# Reading a minibinder interface on a DUF7668 protein, swap by swap

The target, a DUF7668 domain-containing protein from Bacillota: MLKRVLGKEEDMIRAFAKEIVDSIADGRYEEIARNVDDMQNWDIELLKEVIESFKEDNEFEQIDRFDVECTFRPVYKDGSVYQQESFYHFNDGSGIAYEYALTTDGEPNDLTLSVEFHVEGDYLKVIFESGITVL

The starting minibinder, 71 residues long: MSNRLMLKMLRVSFENQGSEPLPELGAEVEAALVAAEADPDSDELVRAAERAVIRFRDRYFAQRKNYPLRR

The site combined a target helix bearing L46, E49 and V50, strands bearing Y88, E99, E116 and V134, and loops around W42, F90 and E129. The binder faced it with its first and third helices and both ends of its chain.

Nothing was measured at the bench: all structures and effects on binding were computed. Each candidate was made from, and compared with, the current lead, the best design up to that point.

## 1. E15Q + E50M

The predicted verdict on E15Q + E50M was inconsequential, so the start remained the lead. On the binder's first helix, position 15 only grazed target N41, whether as glutamate or glutamine. On the third helix, E50 had brushed target V134, and methionine found no lasting partner.

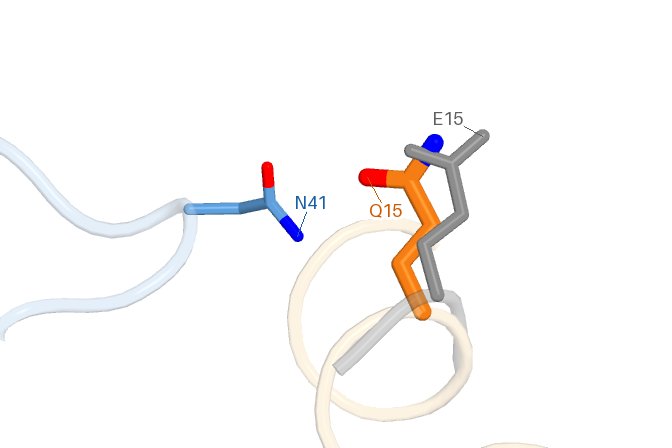
E15Q beside target N41, with the old side chain gray, the new one orange and target residues blue. Each close-up shows one of several predicted models, with close polar atoms joined by dashes; the text follows the consensus of the predictions, so the two can differ.

## 2. K8Y + R57F

With K8Y + R57F, the binder was predicted to grip worse. Binder K8 had rested against target L46, while R57 hydrogen-bonded to target S130 and lay against L135. Both swaps traded flexible, positive side chains for rings, but the variant could not be placed reliably, leaving the cause uncertain.

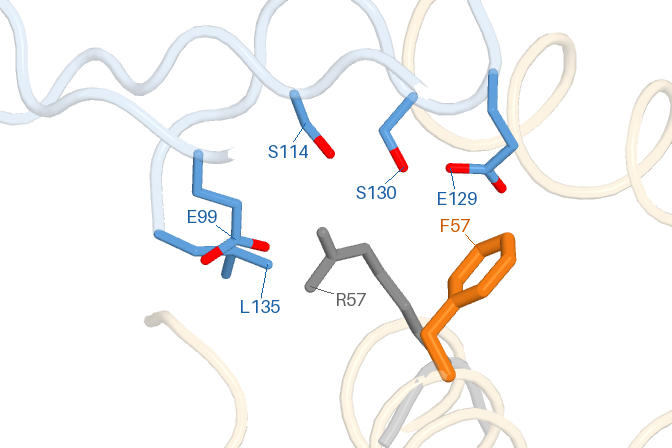
R57F, with the variant laid onto the earlier pose, near target E99, S114, E129, S130 and L135.

## 3. V12G + R70E

The V12G + R70E variant was expected to bind worse. Binder V12 had nestled among target N41, W42 and L46, whereas R70 in the tail only skimmed target Y88. No dependable pose emerged, but glycine was the likelier culprit, since it removes a packing surface and tends to loosen helices.

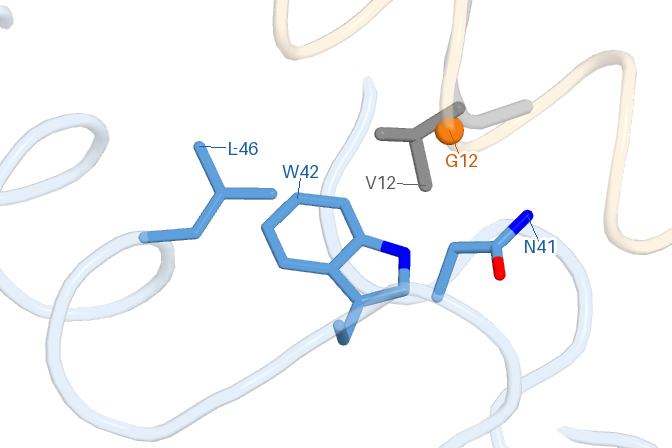
V12G beside target N41, W42 and L46.

## 4. N16Y + F61L

N16Y + F61L was computed to make little difference and was not kept. Binder N16 had hydrogen-bonded to target N41 and the E129 backbone; tyrosine reached target E116 and H118 instead, perhaps an even trade. Binder position 61 stayed marginal, and K65 took over R64's salt bridge to target E116.

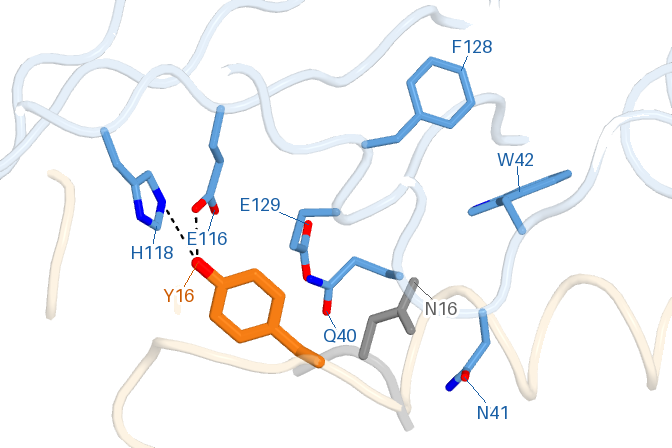
N16Y among target residues including N41, E116, H118 and E129.

## 5. L5T + S13N

With L5T + S13N, the modelled grip was far better, and this became the current lead. Both swaps sat on the first helix. Threonine preserved leucine's packing against target E49 and V50, added S53, and brought a hydroxyl suited to its new hydrogen bond with E49.

Binder S13 had hardly reached the target. The longer asparagine, whose amide both donates and accepts hydrogen bonds, bonded to target T133 and the backbone of S130 and I132. Either swap, or both, could have driven the gain.

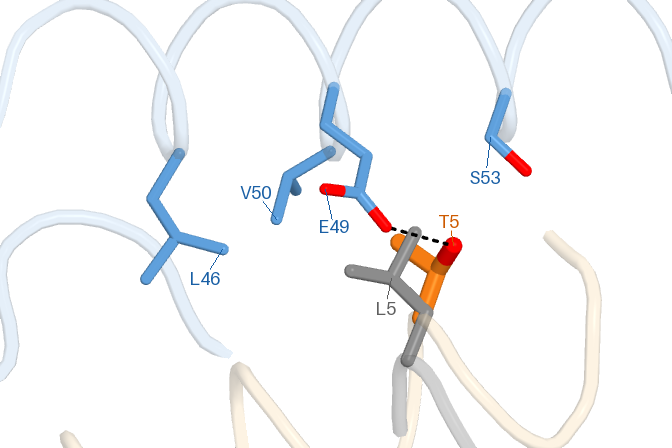
L5T beside target L46, E49, V50 and S53.

## 6. K65M + Y67F

The K65M + Y67F variant was predicted to bind better and took the lead. In the binder's tail loop, methionine gave up lysine's salt bridge to target E116 but stayed against Y88, F90 and A97, a largely nonpolar patch that plausibly suited an uncharged chain. Binder F67 kept target Y88 but lost the hydrogen bond to E99, so the pair may have improved despite that swap.

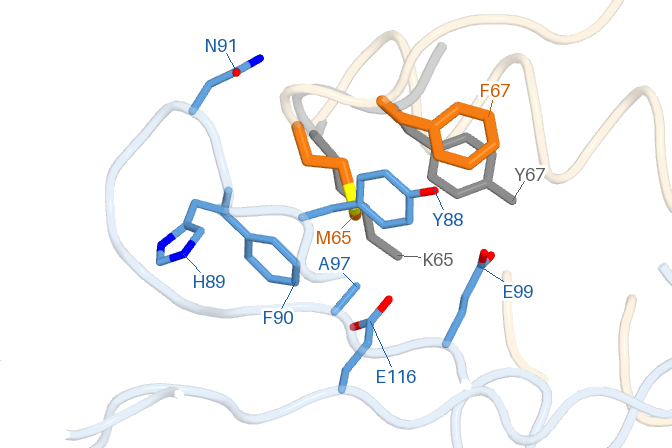
K65M + Y67F near target residues including Y88, F90, A97, E99 and E116.

## 7. N66S + F67V

The computed effect of N66S + F67V was negligible, and the lead stood. Binder position 66 traded hydrogen bonds with target H89 for bonds with N91. Valine still leaned on target Y88, suggesting that this contact did not require a ring.

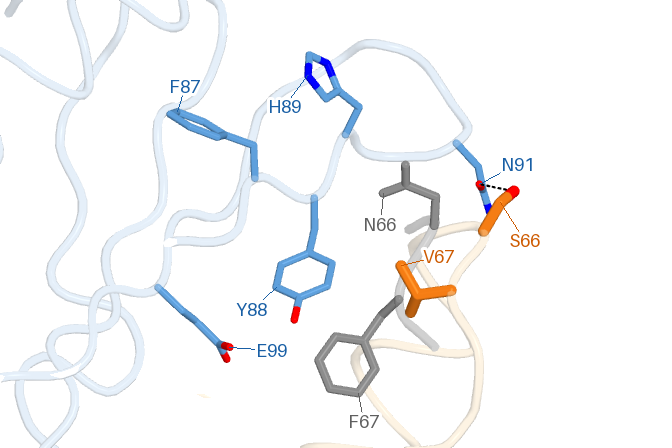
N66S + F67V beside target F87, Y88, H89, N91 and E99.

## 8. E50H + F67Y

With E50H + F67Y, the binder was expected to hold on better, and both swaps were carried forward. Histidine kept glutamate's contact with target V134 and added a hydrogen bond to its backbone. Restoring tyrosine's hydroxyl at binder position 67 recovered the bond to target E99. Each swap added polar pairing to existing packing, and their shares could not be separated.

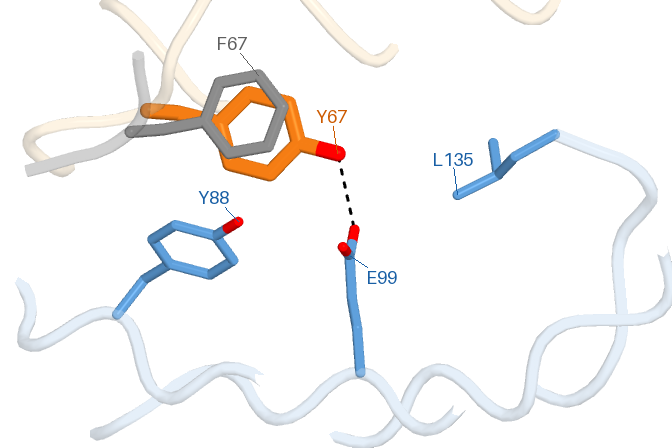
F67Y beside target Y88, E99 and L135.

## 9. N16F + M65I

The N16F + M65I variant bound worse in the prediction. Phenylalanine lay against target Q40 and E129 but could not reproduce asparagine's hydrogen bonds to N41, F128 and E129. At binder position 65, the shorter, branched isoleucine no longer reached target A97. Either loss could have mattered.

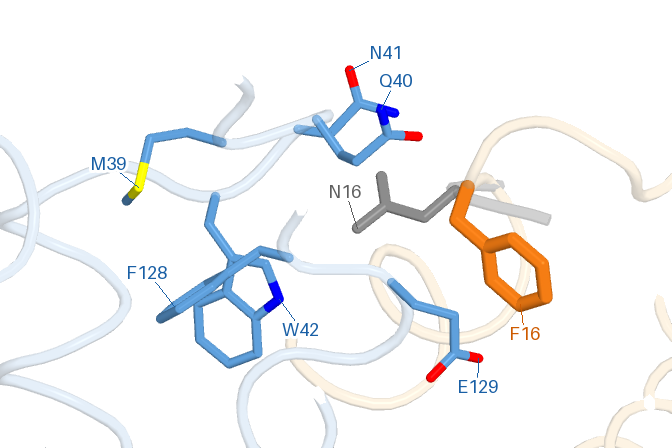
N16F among target residues including Q40, N41, F128 and E129.

## 10. R57W + M65E

The predicted verdict on R57W + M65E was severely detrimental. In the current lead, R57 formed salt bridges with target E99 and E129 and hydrogen bonds with S114 and S130; tryptophan merely rested on S114. Binder E65 left the target's Y88, F90 and A97 patch for N91. Removing a positive charge and adding a negative one probably suited this acidic region poorly.

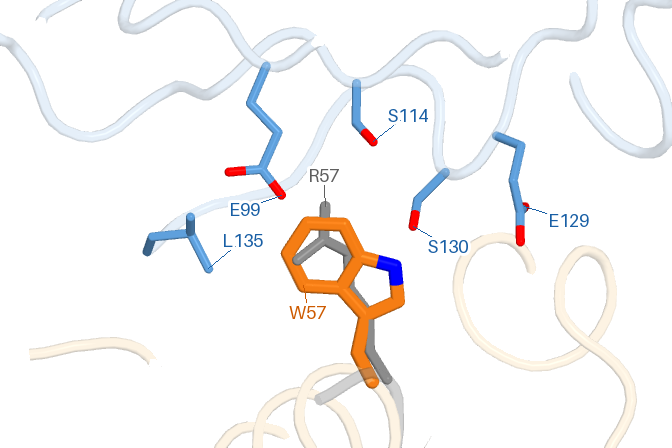
R57W beside target E99, S114, E129, S130 and L135.

## 11. R64L + N66L

With R64L + N66L, the computed grip was far worse. At the end of the third helix, L64 retained a backbone link to target N91 but lost arginine's salt bridge to E116 and its packing against F90. Binder position 66 actually gained contacts, which pointed toward the missing arginine without proving it responsible.

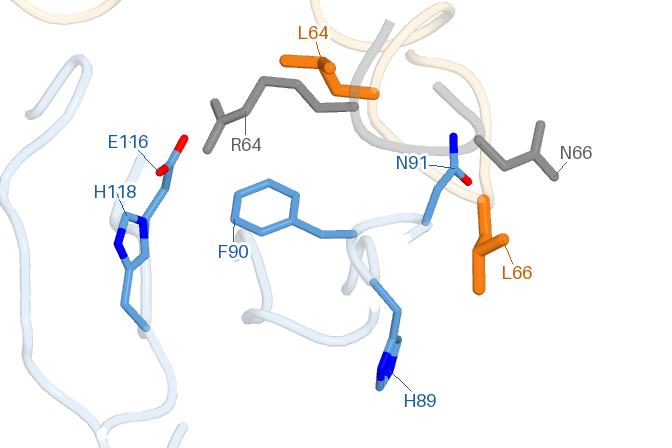
R64L + N66L beside target H89, F90, N91, E116 and H118.

## 12. N16S + I54V

The N16S + I54V variant was predicted to bind about as well and was set aside. Serine preserved contact with target Q40 and a hydrogen bond to the E129 backbone, apparently an adequate substitute. On the third helix, the smaller valine still met target L135.

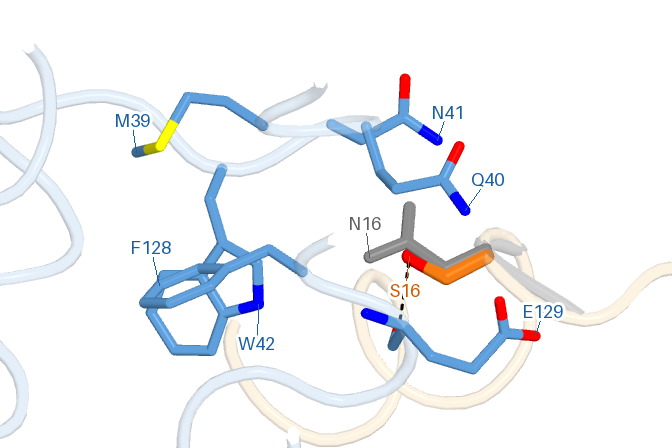
N16S among target residues including Q40, N41, F128 and E129.

## 13. R64E + N66I

R64E + N66I was modelled as detrimental. Reversing the charge at binder position 64 removed the salt bridge to target E116 and that position's backbone bonds to N91, leaving only a faint touch on F90. Binder I66 picked up target N91, but again a new contact there seemed unable to offset losing arginine.

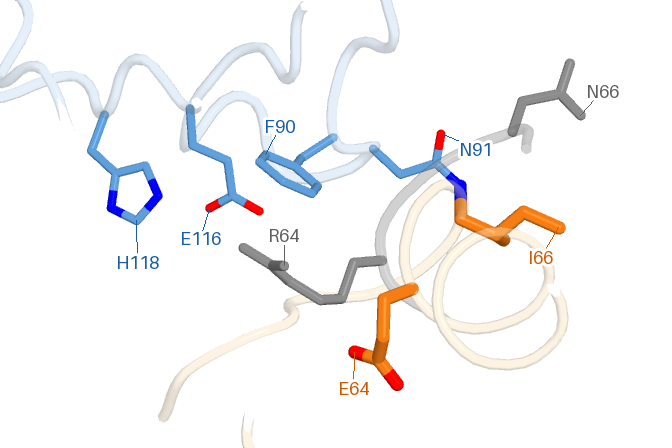
R64E + N66I beside target F90, N91, E116 and H118.

## 14. M9Y + M65Y

With M9Y + M65Y, the binder was expected to grip worse. Binder Y9 kept most of methionine's neighbors, losing target I132 but bonding to the V134 backbone, and Y65 covered the same patch as before. Meanwhile, the binder's N-terminal end lost contacts with target S53 and D57. The bulkier rings may have shifted its seating.

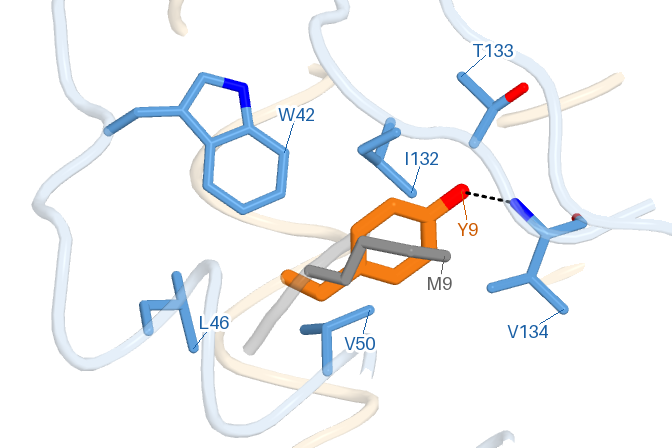
M9Y among target residues including W42, V50, I132 and V134.

## 15. H50Y + Y67F

The H50Y + Y67F variant was computed to bind worse. Binder Y50 reproduced histidine's contacts with target V134, while F67 lost the hydrogen bond to target E99. The missing hydroxyl was a reasonable suspect, though the larger ring at position 50 may also have carried a cost.

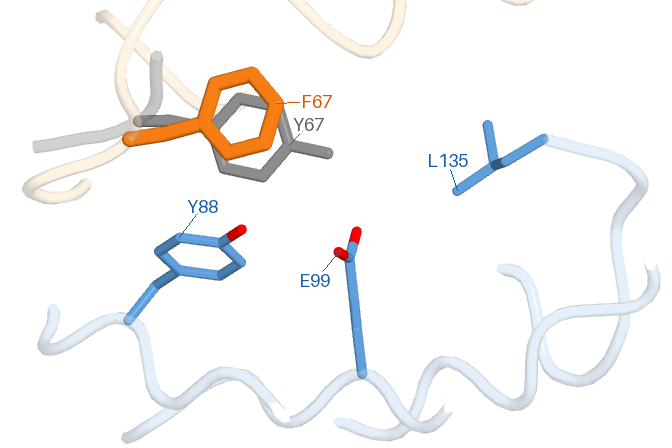
Y67F beside target Y88, E99 and L135.

## 16. H50F + M65Q

The predicted effect of H50F + M65Q was strongly detrimental. Phenylalanine stayed against target V134 but had no polar group to bond with its backbone. Glutamine kept target Y88 and F90 but missed A97, and its amide was probably a poor match for that nonpolar surface.

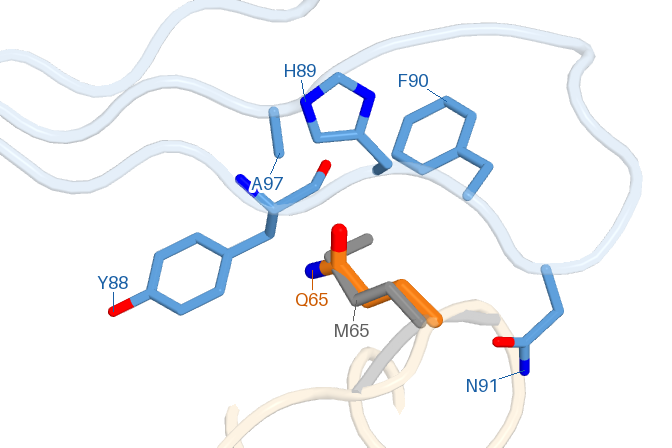
M65Q beside target Y88, H89, F90, N91 and A97.

## 17. H50L + Y67V

With H50L + Y67V, the modelled grip weakened. Leucine lost the backbone bond to target V134 and scarcely reached that residue, while valine kept target Y88 but not E99. Valine had been tolerated in candidate 7, but there it replaced phenylalanine, which had no hydroxyl to lose.

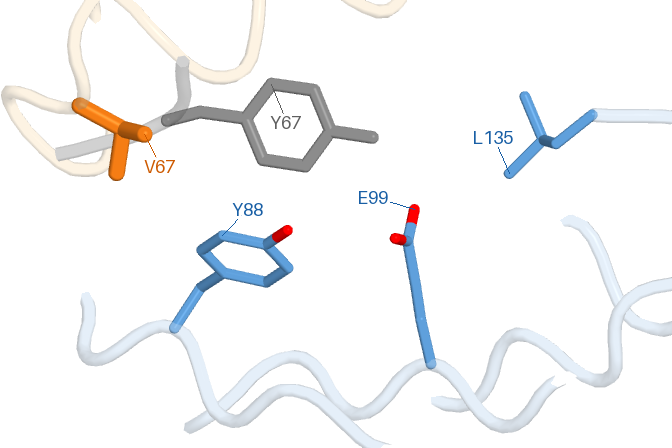
Y67V beside target Y88, E99 and L135.

## 18. M1T + Y67R

The M1T + Y67R variant was predicted to bind worse. Binder M1 had stretched across target V50, S53 and F54, whereas the short threonine only brushed S53. Binder R67 kept target Y88 and formed a salt bridge with E99, so lost N-terminal packing offered the simpler explanation.

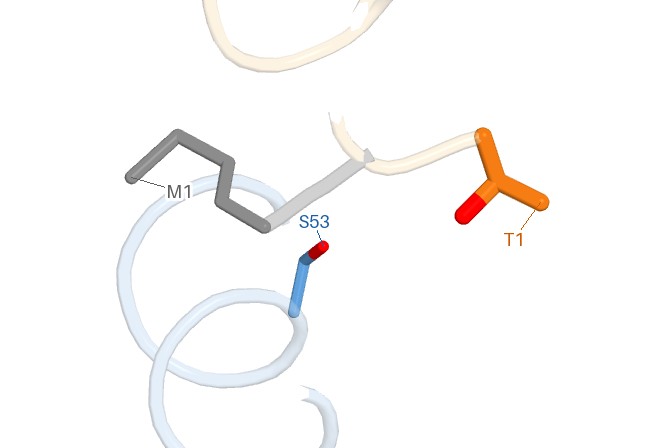
M1T beside target S53, with the old binder laid onto the new pose.

## The best design and what this target wants

Candidate 8 was best overall, with predicted binding far better than the start's. Its net changes were L5T + S13N + E50H + K65M.

Its sequence: MSNRTMLKMLRVNFENQGSEPLPELGAEVEAALVAAEADPDSDELVRAAHRAVIRFRDRYFAQRMNYPLRR

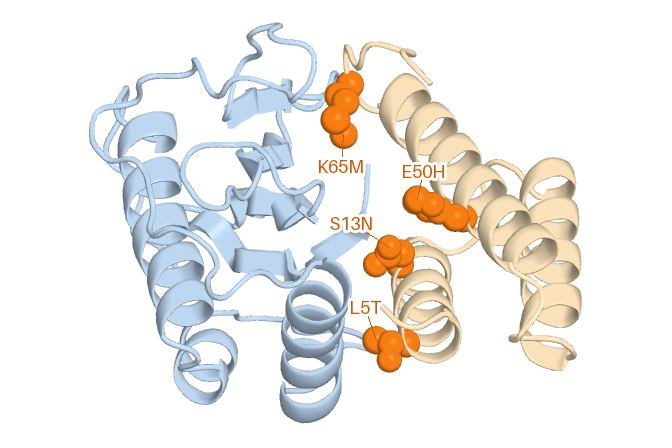
The final complex, with the target pale blue, the binder pale orange and side chains that differ from the start as orange spheres.

Because swaps came in pairs, preferences at single positions remained inferences. Along the binder's N-terminus and first helix, the predictions favored nonpolar M1, M9 and V12 against the target surface around W42, L46 and V50, alongside compact hydrogen-bonding side chains at T5 and N13. Binder position 16 accommodated asparagine, serine or tyrosine, all capable of hydrogen bonding.

On the third helix, they favored H50 for the target's V134 backbone, R57 for target E99 and E129, and R64 for target E116. In the tail, they favored flexible, nonpolar M65 on target Y88, F90 and A97, and Y67 spanning target Y88 and E99.

The changes to avoid, by these predictions, were removing either arginine's positive charge, shrinking binder M1 or V12, making H50 nonpolar, and replacing M65 with a branched, aromatic or polar side chain.